# Antibody variants against an XRE-family transcriptional regulator

The target was a Novispirillaceae transcriptional regulator containing an XRE-family HTH domain.

Target sequence: MTTEKDPDPIDVHVGSRMQLRRTLLGMTQEQLAKAIGVSFQQVQKYERGLNRLSASRLFDVCQALGVSITYFFEDVPEDVLRGRKRNADVSDPEALGGKARRPSGDLMAKTESLELVRSYWHMPSSQREKVRALIDTLARASKV

Starting Fv, numbered sequentially along each chain: VH: QITLKESGPTLVKPTQTLTLTCTFSGFSLSTRVVFVSWIRQPPGKALEWLASILGDVFNFYNPSLKSRLTVTKDTSKNQVVLTMTNMDPVDTATYYCARIIYGALAYWGQGTLVTVSS VL: DIQMTQSPSSLSTSVGDRVTITCRASQDVSSLLAWYQQKPGKAPKLLIYDASTLQSGVASRFSGSGSGTDFTFTISSLQPEDVATYFCQQYHRLPLTFGQGTKLEIK

The predicted pose of the binder on its target:
């Protein structure tokens, strides 16, 4: 229960990547807040990992900071990745019996997939169309 | 379809001020936050970034040219405008406007050659 | 400023050959690197961003790899329409900076 109350380490990582990029561009938190349509205080909370970035906010942040969505998930620390294994989908027998690595199994069994779907349906339909196009583009680029 | 087109003088005398306009088609600047850059390319040489504008939020300038550059947005004309003061023959180049998508220059105008000569 | 150095400066090879161009940054640019194609008298065209992500509508024979300071651009099987100059560009830090270009020709 305490882990669920604390900031998710992924949200902390995304926030730190956001702060790094904003600083490298020479933008203030107020300027970023204006660009993505949120309060200055919300930007502060995002950068500290205290508020979760929705898919729609992450899309806006990508546009404002001139990076793609993958930027925010680069260089995730190994100990953070190990923590995610406890929430992995039903793994193949090798992963359970030997070395548990990131299995490529049933995508809908993953907690991450469920969280993405929930966030997706909280946004208006026009934003959902944009997010689908973005995800499709990124997925195609990864598989070429 | 979103397109960009540069316009302005093709010949400028030394010391004059250059004004170039990037006109957008296929959408309105009044309804979108757009990240636009100005880039130049001297004949046979590498591209050089001049300036960028992010909507109404922030302007970025190449430090080596900052005192000479101004970038503005004219929403009523759907345009981004570059002004560069004190032109010199070394500033002869093709000038491009381009739209940044996810950090990369994804859409480019056709470019306009500006010659600086007496 | 981050200097971007490409190698080779020019390259002449045959249709169907594999082409490799390298780009070195003077400082770490993470994966924030793009590759462009420019034909004579035309504006650059974005091929690859984030070092390895293929732009929508770009042929799958183009690819990129690397991170940090060392980057590679590859054409798996050269086509006649690929004759152009190719540029890398970093967008990790301002000022945005470009490689000097690699001119690719067919024998």
């Amino acid at each position: 229960m305490t882990t669920e109350k604390d900031p998710d380490p992924i949200d902390v990582h995304v926030g730190s990547r956001m702060q790094l990029r904003r600083t490298l561009l020479g933008m203030t938190q107020e300027q970023l807040a204006k660009a993505i349509g949120v309060s200055f205080q919300q930007v502060q909370k995002y950068e500290r990992g205290l508020n979760r970035l929705s898919a729609s906010r992450l899309f806006d942040v990508c546009q404002a900071l001139g990076v793609s969505i993958t930027y925010f998930f680069e260089d995730v620390p190994e100990d953070v990745l190990r923590g995610r294994k406890r929430n992995a989908d039903v793994s193949d027998p090798e992963a359970l019996g030997g070395k548990a690595r990131r299995p490529s199994g049933d995508l809908m069994a993953k907690t991450e997939s469920l969280e993405l779907v929930r966030s997706y349906w909280h946004m208006p339909s026009s934003q959902r169309e944009k997010v689908r196009a973005l995800i499709d583009t990124l997925a195609r680029a990864s598989k070429v | 379809q979103i397109t960009l087109k540069e316009s302005g003088p093709t010949l400028v005398k030394p010391t004059q001020t250059l004004t170039l306009t990037c006109t957008f088609s296929g959408f309105s600047l009044s309804t979108r936050v757009v990240f636009v850059s100005w880039i130049r390319q001297p004949p046979g040489k590498a591209l050089e970034w001049l300036a960028s504008i992010l909507g109404d939020v922030f302007n970025f300038y190449n430090p080596s040219l900052k005192s000479r550059l101004t970038v503005t947005k004219d929403t009523s004309k759907n345009q981004v405008v570059l002004t560069m003061t004190n032109m010199d023959p070394v500033d002869t180049a093709t000038y491009y406007c381009a739209r940044i998508i996810y950090g990369a220059l994804a859409y480019w105008g056709q470019g306009t050659l500006v010659t600086v000569s007496s | 400023d981050i200097q971007m150095t490409q190698s080779p400066s020019s390259l002449s090879t045959s249709v169907g050959d594999r082409v490799t161009i390298t780009c070195r940054a003077s400082q770490d640019v993470s994966s924030l690197l793009a590759w462009y194609q420019q034909k004579p008298g035309k504006a650059p065209k974005l091929l690859i961003y984030d070092a390895s992500t293929l732009q929508s509508g770009v042929a799958s024979r183009f690819s990129g790899s690397g991170s940090g300071t060392d980057f590679t651009f590859t054409i798996s099987s050269l086509q006649p329409e690929d004759v152009a100059t190719y540029f890398c560009q970093q967008y990790h830090r301002l000022p945005l900076t470009f490689g000097q270009g690699t001119k690719l020709e067919i024998k």

All structures and outcomes here were computed rather than measured.

## 1. Heavy-chain D56N/F58G/Y102F

In the starting design, our first baseline, heavy-chain D56 grazed target K34, F58 lay against target G26 and Q31, and Y102 rested on target C62, V67 and S68. With D56N/F58G/Y102F in place, the antibody was predicted to bind far worse. It could not be placed reliably on the target, and no single substitution could be blamed.

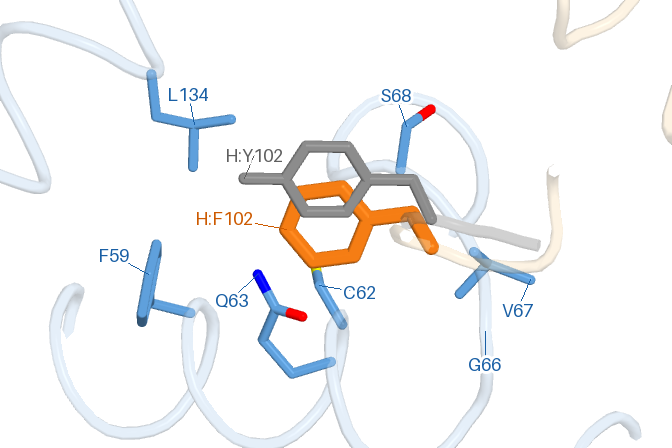
Heavy-chain Y102F near target C62, V67 and S68, with the old side chain gray, the new one orange and target residues blue. The close-ups each come from a single predicted structure, whose polar contacts are dashed; the text follows the consensus of the predictions, so the two can differ.

## 2. Light-chain Y91Q

Light-chain Y91, in CDR-L3, hydrogen-bonded to target R21 through its backbone. Relative to the baseline, Y91Q greatly weakened the predicted association, and no convincing complex emerged. Glutamine offers the same backbone atoms, so the ring may have been supporting the loop's shape.

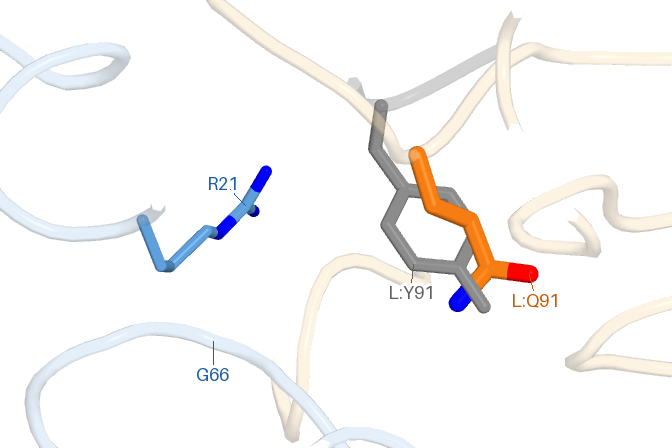
Light-chain Y91Q with target R21 and G66.

## 3. Heavy-chain G103P

Heavy-chain G103, in CDR-H3, shared a main-chain hydrogen bond with target G66. G103P seemed inconsequential for predicted binding, and glycine stayed. Proline, which has no amide hydrogen, made no persistent contact, but the antibody shifted and heavy-chain V33 met target A35, perhaps offsetting the loss.

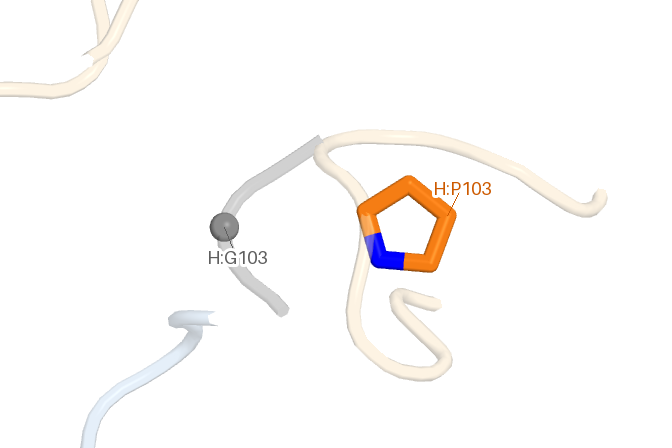
A close-up of heavy-chain G103P.

## 4. Heavy-chain F58E

This variant put a carboxylate in CDR-H2, where heavy-chain F58 touched target G26 and Q31. With F58E, the antibody was expected to bind far worse. Its placement became uncertain, plausibly because a charged group was a poor replacement for a nonpolar surface lying against the target.

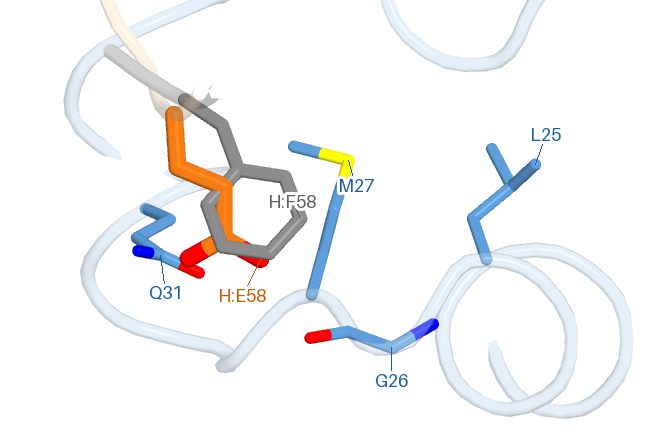
Heavy-chain F58E with target G26, M27 and Q31.

## 5. Light-chain Y91D

Aspartate replaced light-chain Y91, whose backbone bonded to target R21. Compared with the baseline, Y91D sharply weakened the computed association and left no dependable binding geometry. Even a charge complementary to arginine apparently could not make up for the missing ring.

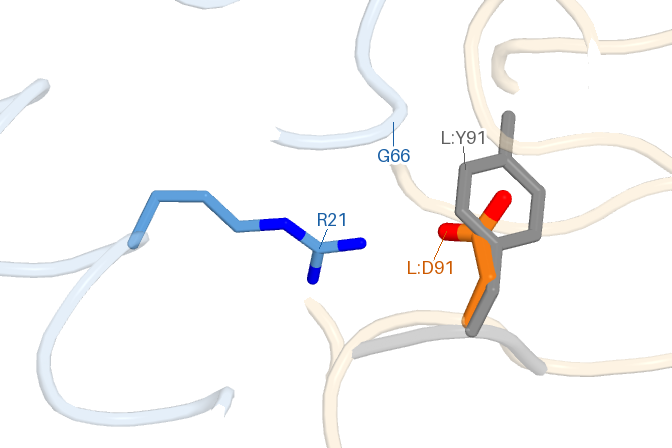
Light-chain Y91D with target R21 and G66.

## 6. Heavy-chain F60Y

Heavy-chain F60, in CDR-H2, sat against target L25 and M27. F60Y appeared unfavorable to predicted binding, so the starting design remained the baseline. There was no trustworthy complex to inspect, but the added hydroxyl may have been awkwardly placed beside these two hydrophobic side chains.

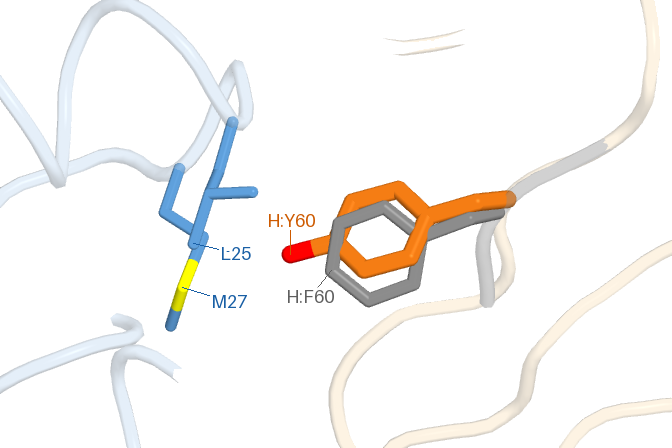
Heavy-chain F60Y beside target L25 and M27.

## 7. Heavy-chain Y102F

This substitution removed the hydroxyl from heavy-chain Y102, the CDR-H3 residue on target C62, V67 and S68. With Y102F alone, the antibody was predicted to bind better, and it became the baseline.

F102 kept those contacts and added target F59 and Q63. Its backbone and that of heavy-chain I100 both hydrogen-bonded to Q63, while light-chain D50 lost its bond to target T70. The less polar ring probably settled more easily against this helix. By inference, the trouble in variant 1 lay with its other substitutions.

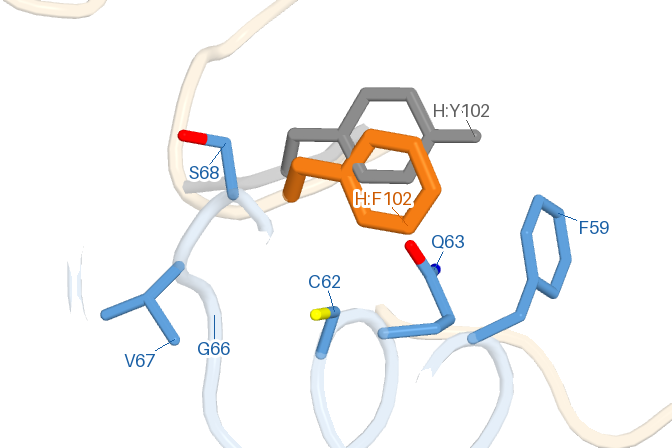
Heavy-chain Y102F among target F59, C62, Q63, V67 and S68.

## 8. Heavy-chain I101S/G103D and light-chain L32M

Heavy-chain I101 brushed target Q63, and heavy-chain G103 now only skimmed target G66 and V67. Light-chain L32 leaned on target V67 and Y71. Relative to the new baseline, the three substitutions greatly weakened the modelled association. No reliable arrangement was found. Aspartate might have crowded the target loop, but its effect was not isolated.

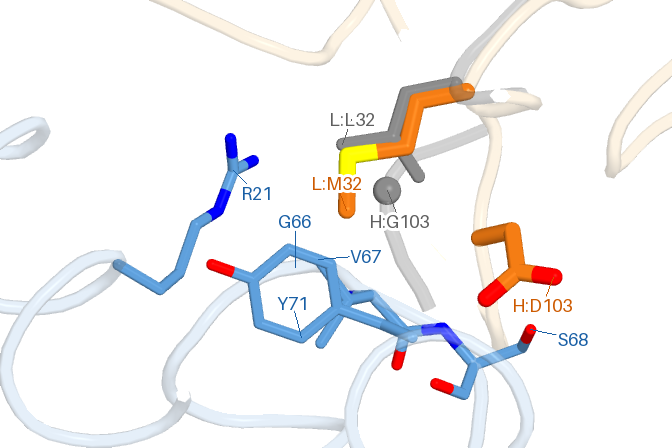
Light-chain L32M and heavy-chain G103D with target G66, V67 and Y71.

## 9. Heavy-chain F35G/F58G and light-chain H92F

Heavy-chain F35 lightly touched target Q63, A64 and G66, while heavy-chain F58 covered target G26, M27 and Q31. The backbone of light-chain H92 bonded to target R21. The combination seemed highly unfavorable to predicted binding and gave no credible complex. Removing two rings could have cost packing and loosened the loops, though the three effects were inseparable.

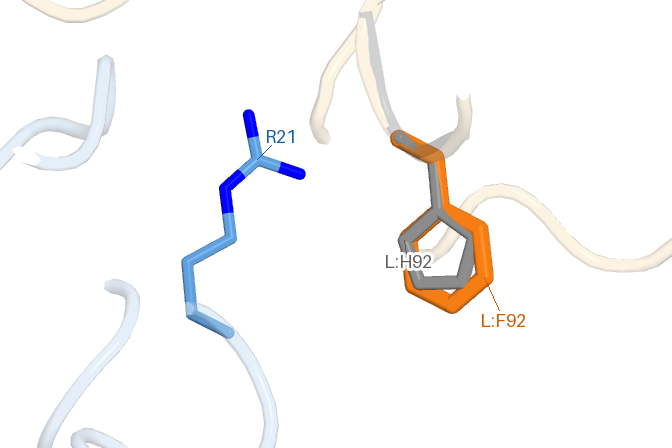
Light-chain H92F with target R21.

## 10. Light-chain Y91Q

In the baseline carrying heavy-chain F102, light-chain Y91 still made its backbone bond to target R21. With Y91Q in this setting, the antibody was predicted to bind worse. Q91 retained the bond, so that contact did not explain the decline. A structural role for the tyrosine side chain again looked likely.

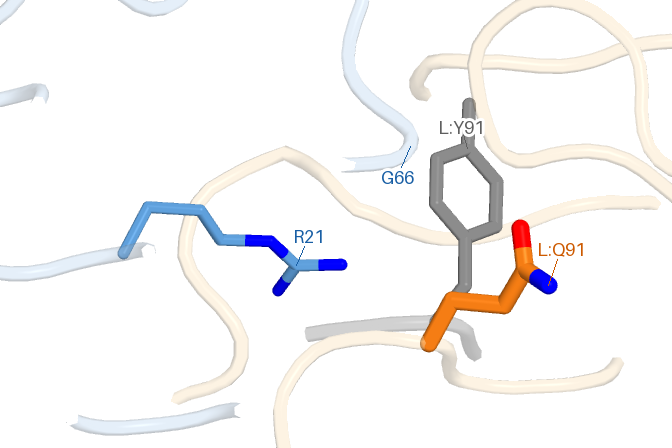
Light-chain Y91Q near target R21 and G66.

## 11. Heavy-chain F58V

A small, branched side chain replaced the heavy-chain F58 ring on target G26, M27 and Q31. Relative to the baseline, F58V strengthened the predicted association, and it was carried forward.

Valine kept M27 and Q31 but gave up G26, and the backbone bonds from heavy-chain I100 and F102 to target Q63 disappeared. The contacts therefore offered no clear explanation. A compact hydrophobic group may simply have fitted with less strain.

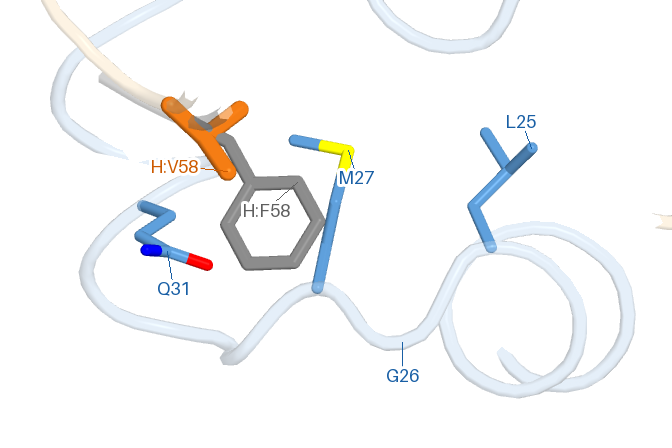
Heavy-chain F58V with target G26, M27 and Q31.

## 12. Light-chain L32K

Light-chain L32, in CDR-L1, lay against target V67 and Y71. L32K appeared strongly unfavorable to computed binding. The antibody moved, and lysine touched Y71 but no longer V67. Its methylene groups could still lie along a ring, but its charge probably suited this nonpolar patch poorly.

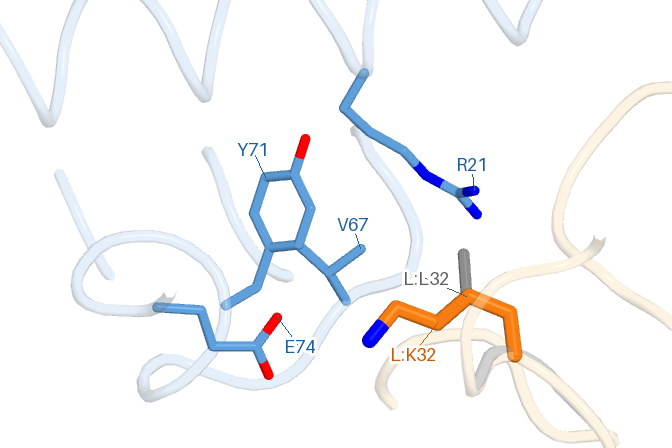
Light-chain L32K with target R21, V67, Y71 and E74.

## 13. Heavy-chain V58G

This variant removed the heavy-chain V58 side chain that contacted target M27 and Q31. With V58G, the antibody was expected to bind far worse, and it had no well-defined position on the target. Evidently smaller was useful only up to a point: glycine probably sacrificed the nonpolar contact and made the loop more flexible.

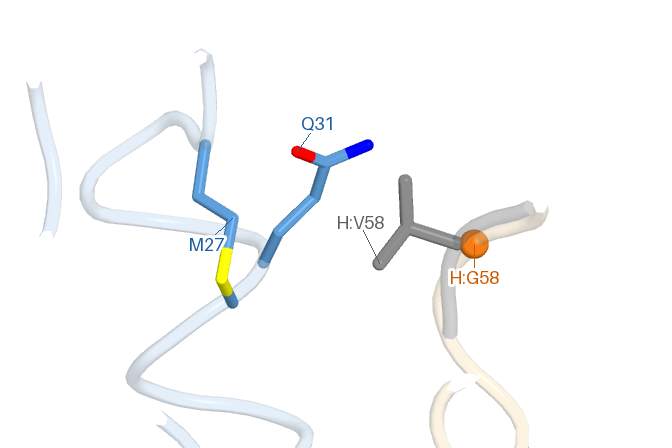
Heavy-chain V58G beside target M27 and Q31.

## 14. Heavy-chain T31R/F35Q/F60W

In CDR-H1, heavy-chain T31 had no lasting target contact, and F35 grazed target Q63, A64 and G66. Heavy-chain F60 rested on target L25 and M27. Against the baseline, T31R/F35Q/F60W strengthened the modelled association, and all three substitutions were kept.

R31 still made no regular contact, and Q35 grazed the same residues. W60 stayed against M27 and hydrogen-bonded to the backbone of L25. The indole NH may have offered a donor in a geometry that tyrosine's hydroxyl could not, although no variant tested F60W alone.

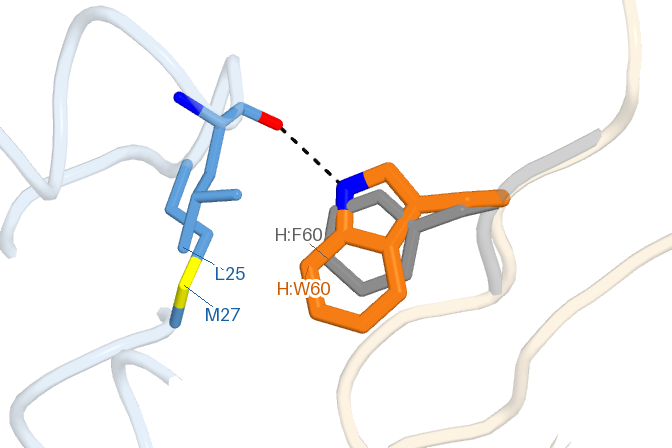
Heavy-chain F60W beside target L25 and M27.

## 15. Heavy-chain V57Y and light-chain S52W/Y91Q

Heavy-chain V57 sat on the target helix at Q31, K34 and A35. Light-chain S52 had no consistent partner, and light-chain Y91 bonded to target R21. Together, the substitutions seemed unfavorable to predicted binding.

Y57 kept K34 and A35 and made a backbone hydrogen bond to Q31, W52 just reached target R118, and Q91 preserved the R21 bond. These contacts did not account for the decline. Y91Q, unfavorable alone, was a reasonable suspect, but the others could not be cleared.

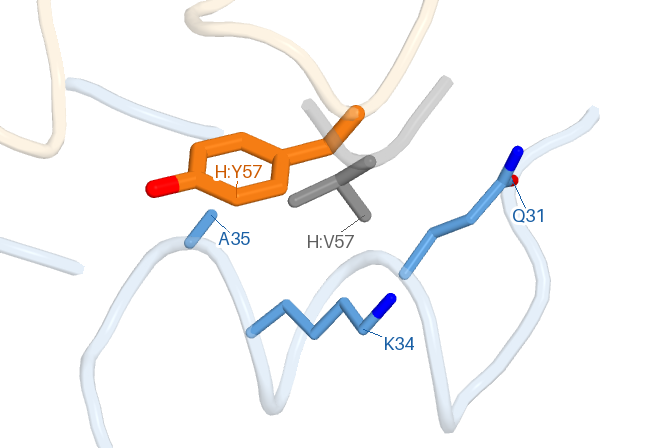
Heavy-chain V57Y with target Q31, K34 and A35.

## 16. Heavy-chain L54H/G103A and light-chain L32I

Heavy-chain L54 bridged target M27 and A64, heavy-chain G103 had its main-chain bond to target G66, and light-chain L32 contacted target V67 and Y71. With all three replaced, the antibody was predicted to bind far worse.

H54 kept only A64, I32 kept only Y71, and A103 exchanged the G66 bond for contact with V67. Heavy-chain F102 traded its packing against V67 for a main-chain bond, and heavy-chain V57 lost target A35. The scattered loss of hydrophobic contact probably outweighed the gains.

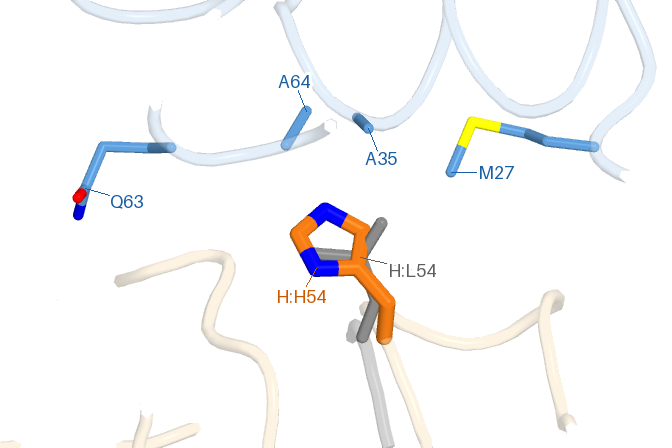
Heavy-chain L54H with target M27, A35, Q63 and A64.

## 17. Light-chain L94F

Light-chain L94, in CDR-L3, touched target L25. Relative to the baseline, L94F left the predicted association essentially unchanged and was not kept. Phenylalanine touched the same residue, suggesting that either hydrophobic side chain was enough.

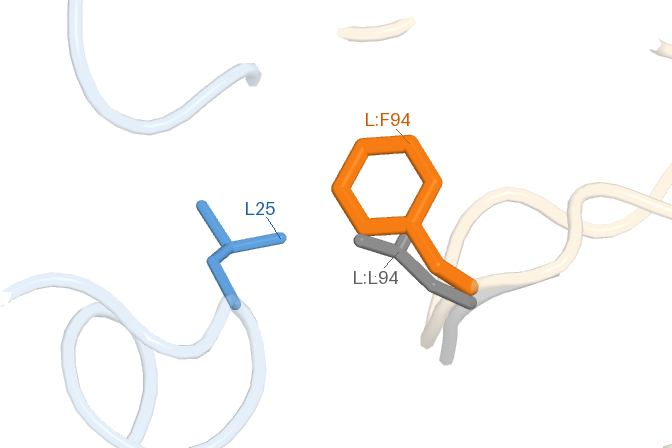
Light-chain L94F beside target L25.

## The final design and what the target favored

The best design was variant 14, which carried heavy-chain T31R/F35Q/F58V/F60W/Y102F and the original light chain. Its interface was modelled with confidence, and it was predicted to bind far better than the start.

Final sequence: VH: QITLKESGPTLVKPTQTLTLTCTFSGFSLSRRVVQVSWIRQPPGKALEWLASILGDVVNWYNPSLKSRLTVTKDTSKNQVVLTMTNMDPVDTATYYCARIIFGALAYWGQGTLVTVSS VL: DIQMTQSPSSLSTSVGDRVTITCRASQDVSSLLAWYQQKPGKAPKLLIYDASTLQSGVASRFSGSGSGTDFTFTISSLQPEDVATYFCQQYHRLPLTFGQGTKLEIK

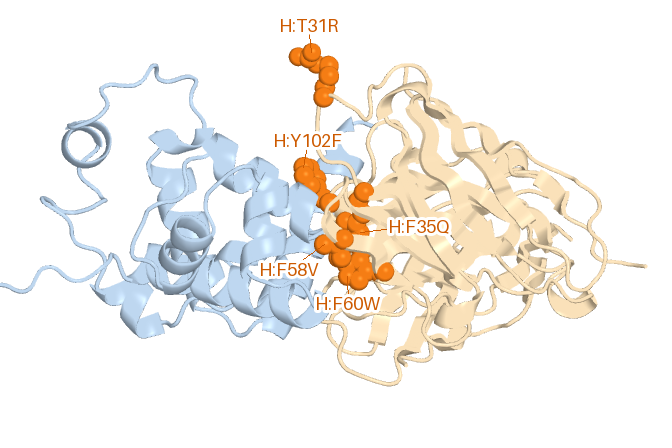
The whole final complex, with the target pale blue, the antibody pale orange and side chains that differ from the start as orange spheres.

The predictions favored well-fitted hydrophobic side chains, supported by backbone hydrogen bonds. Around target L25, M27 and the Q31–A35 helix, that meant aliphatic residues at heavy-chain 54 and 57, valine over phenylalanine at 58, and an aromatic residue at 60. Tryptophan there was supported only as part of a combination, and positions 54 and 57 were never varied alone. Across target F59 to S68, phenylalanine was preferred to tyrosine at heavy-chain 102.

On the light chain, the predictions favored leucine at 32 against target V67 and Y71, and tyrosine at 91, whose backbone joined that of light-chain H92 in holding target R21. Light-chain 94 accepted leucine or phenylalanine. Heavy-chain R32 formed a salt bridge with target D60, light-chain D50 bonded to target S68, and light-chain R93 lay on target L24, though their importance went untested.

The predictions argued against glycine or glutamate at heavy-chain 58, tyrosine at heavy-chain 60, lysine at light-chain 32, and glutamine or aspartate at light-chain 91. At heavy-chain 103, glycine could bond to target G66 and proline was tolerated, while alanine and aspartate appeared only in unfavorable combinations.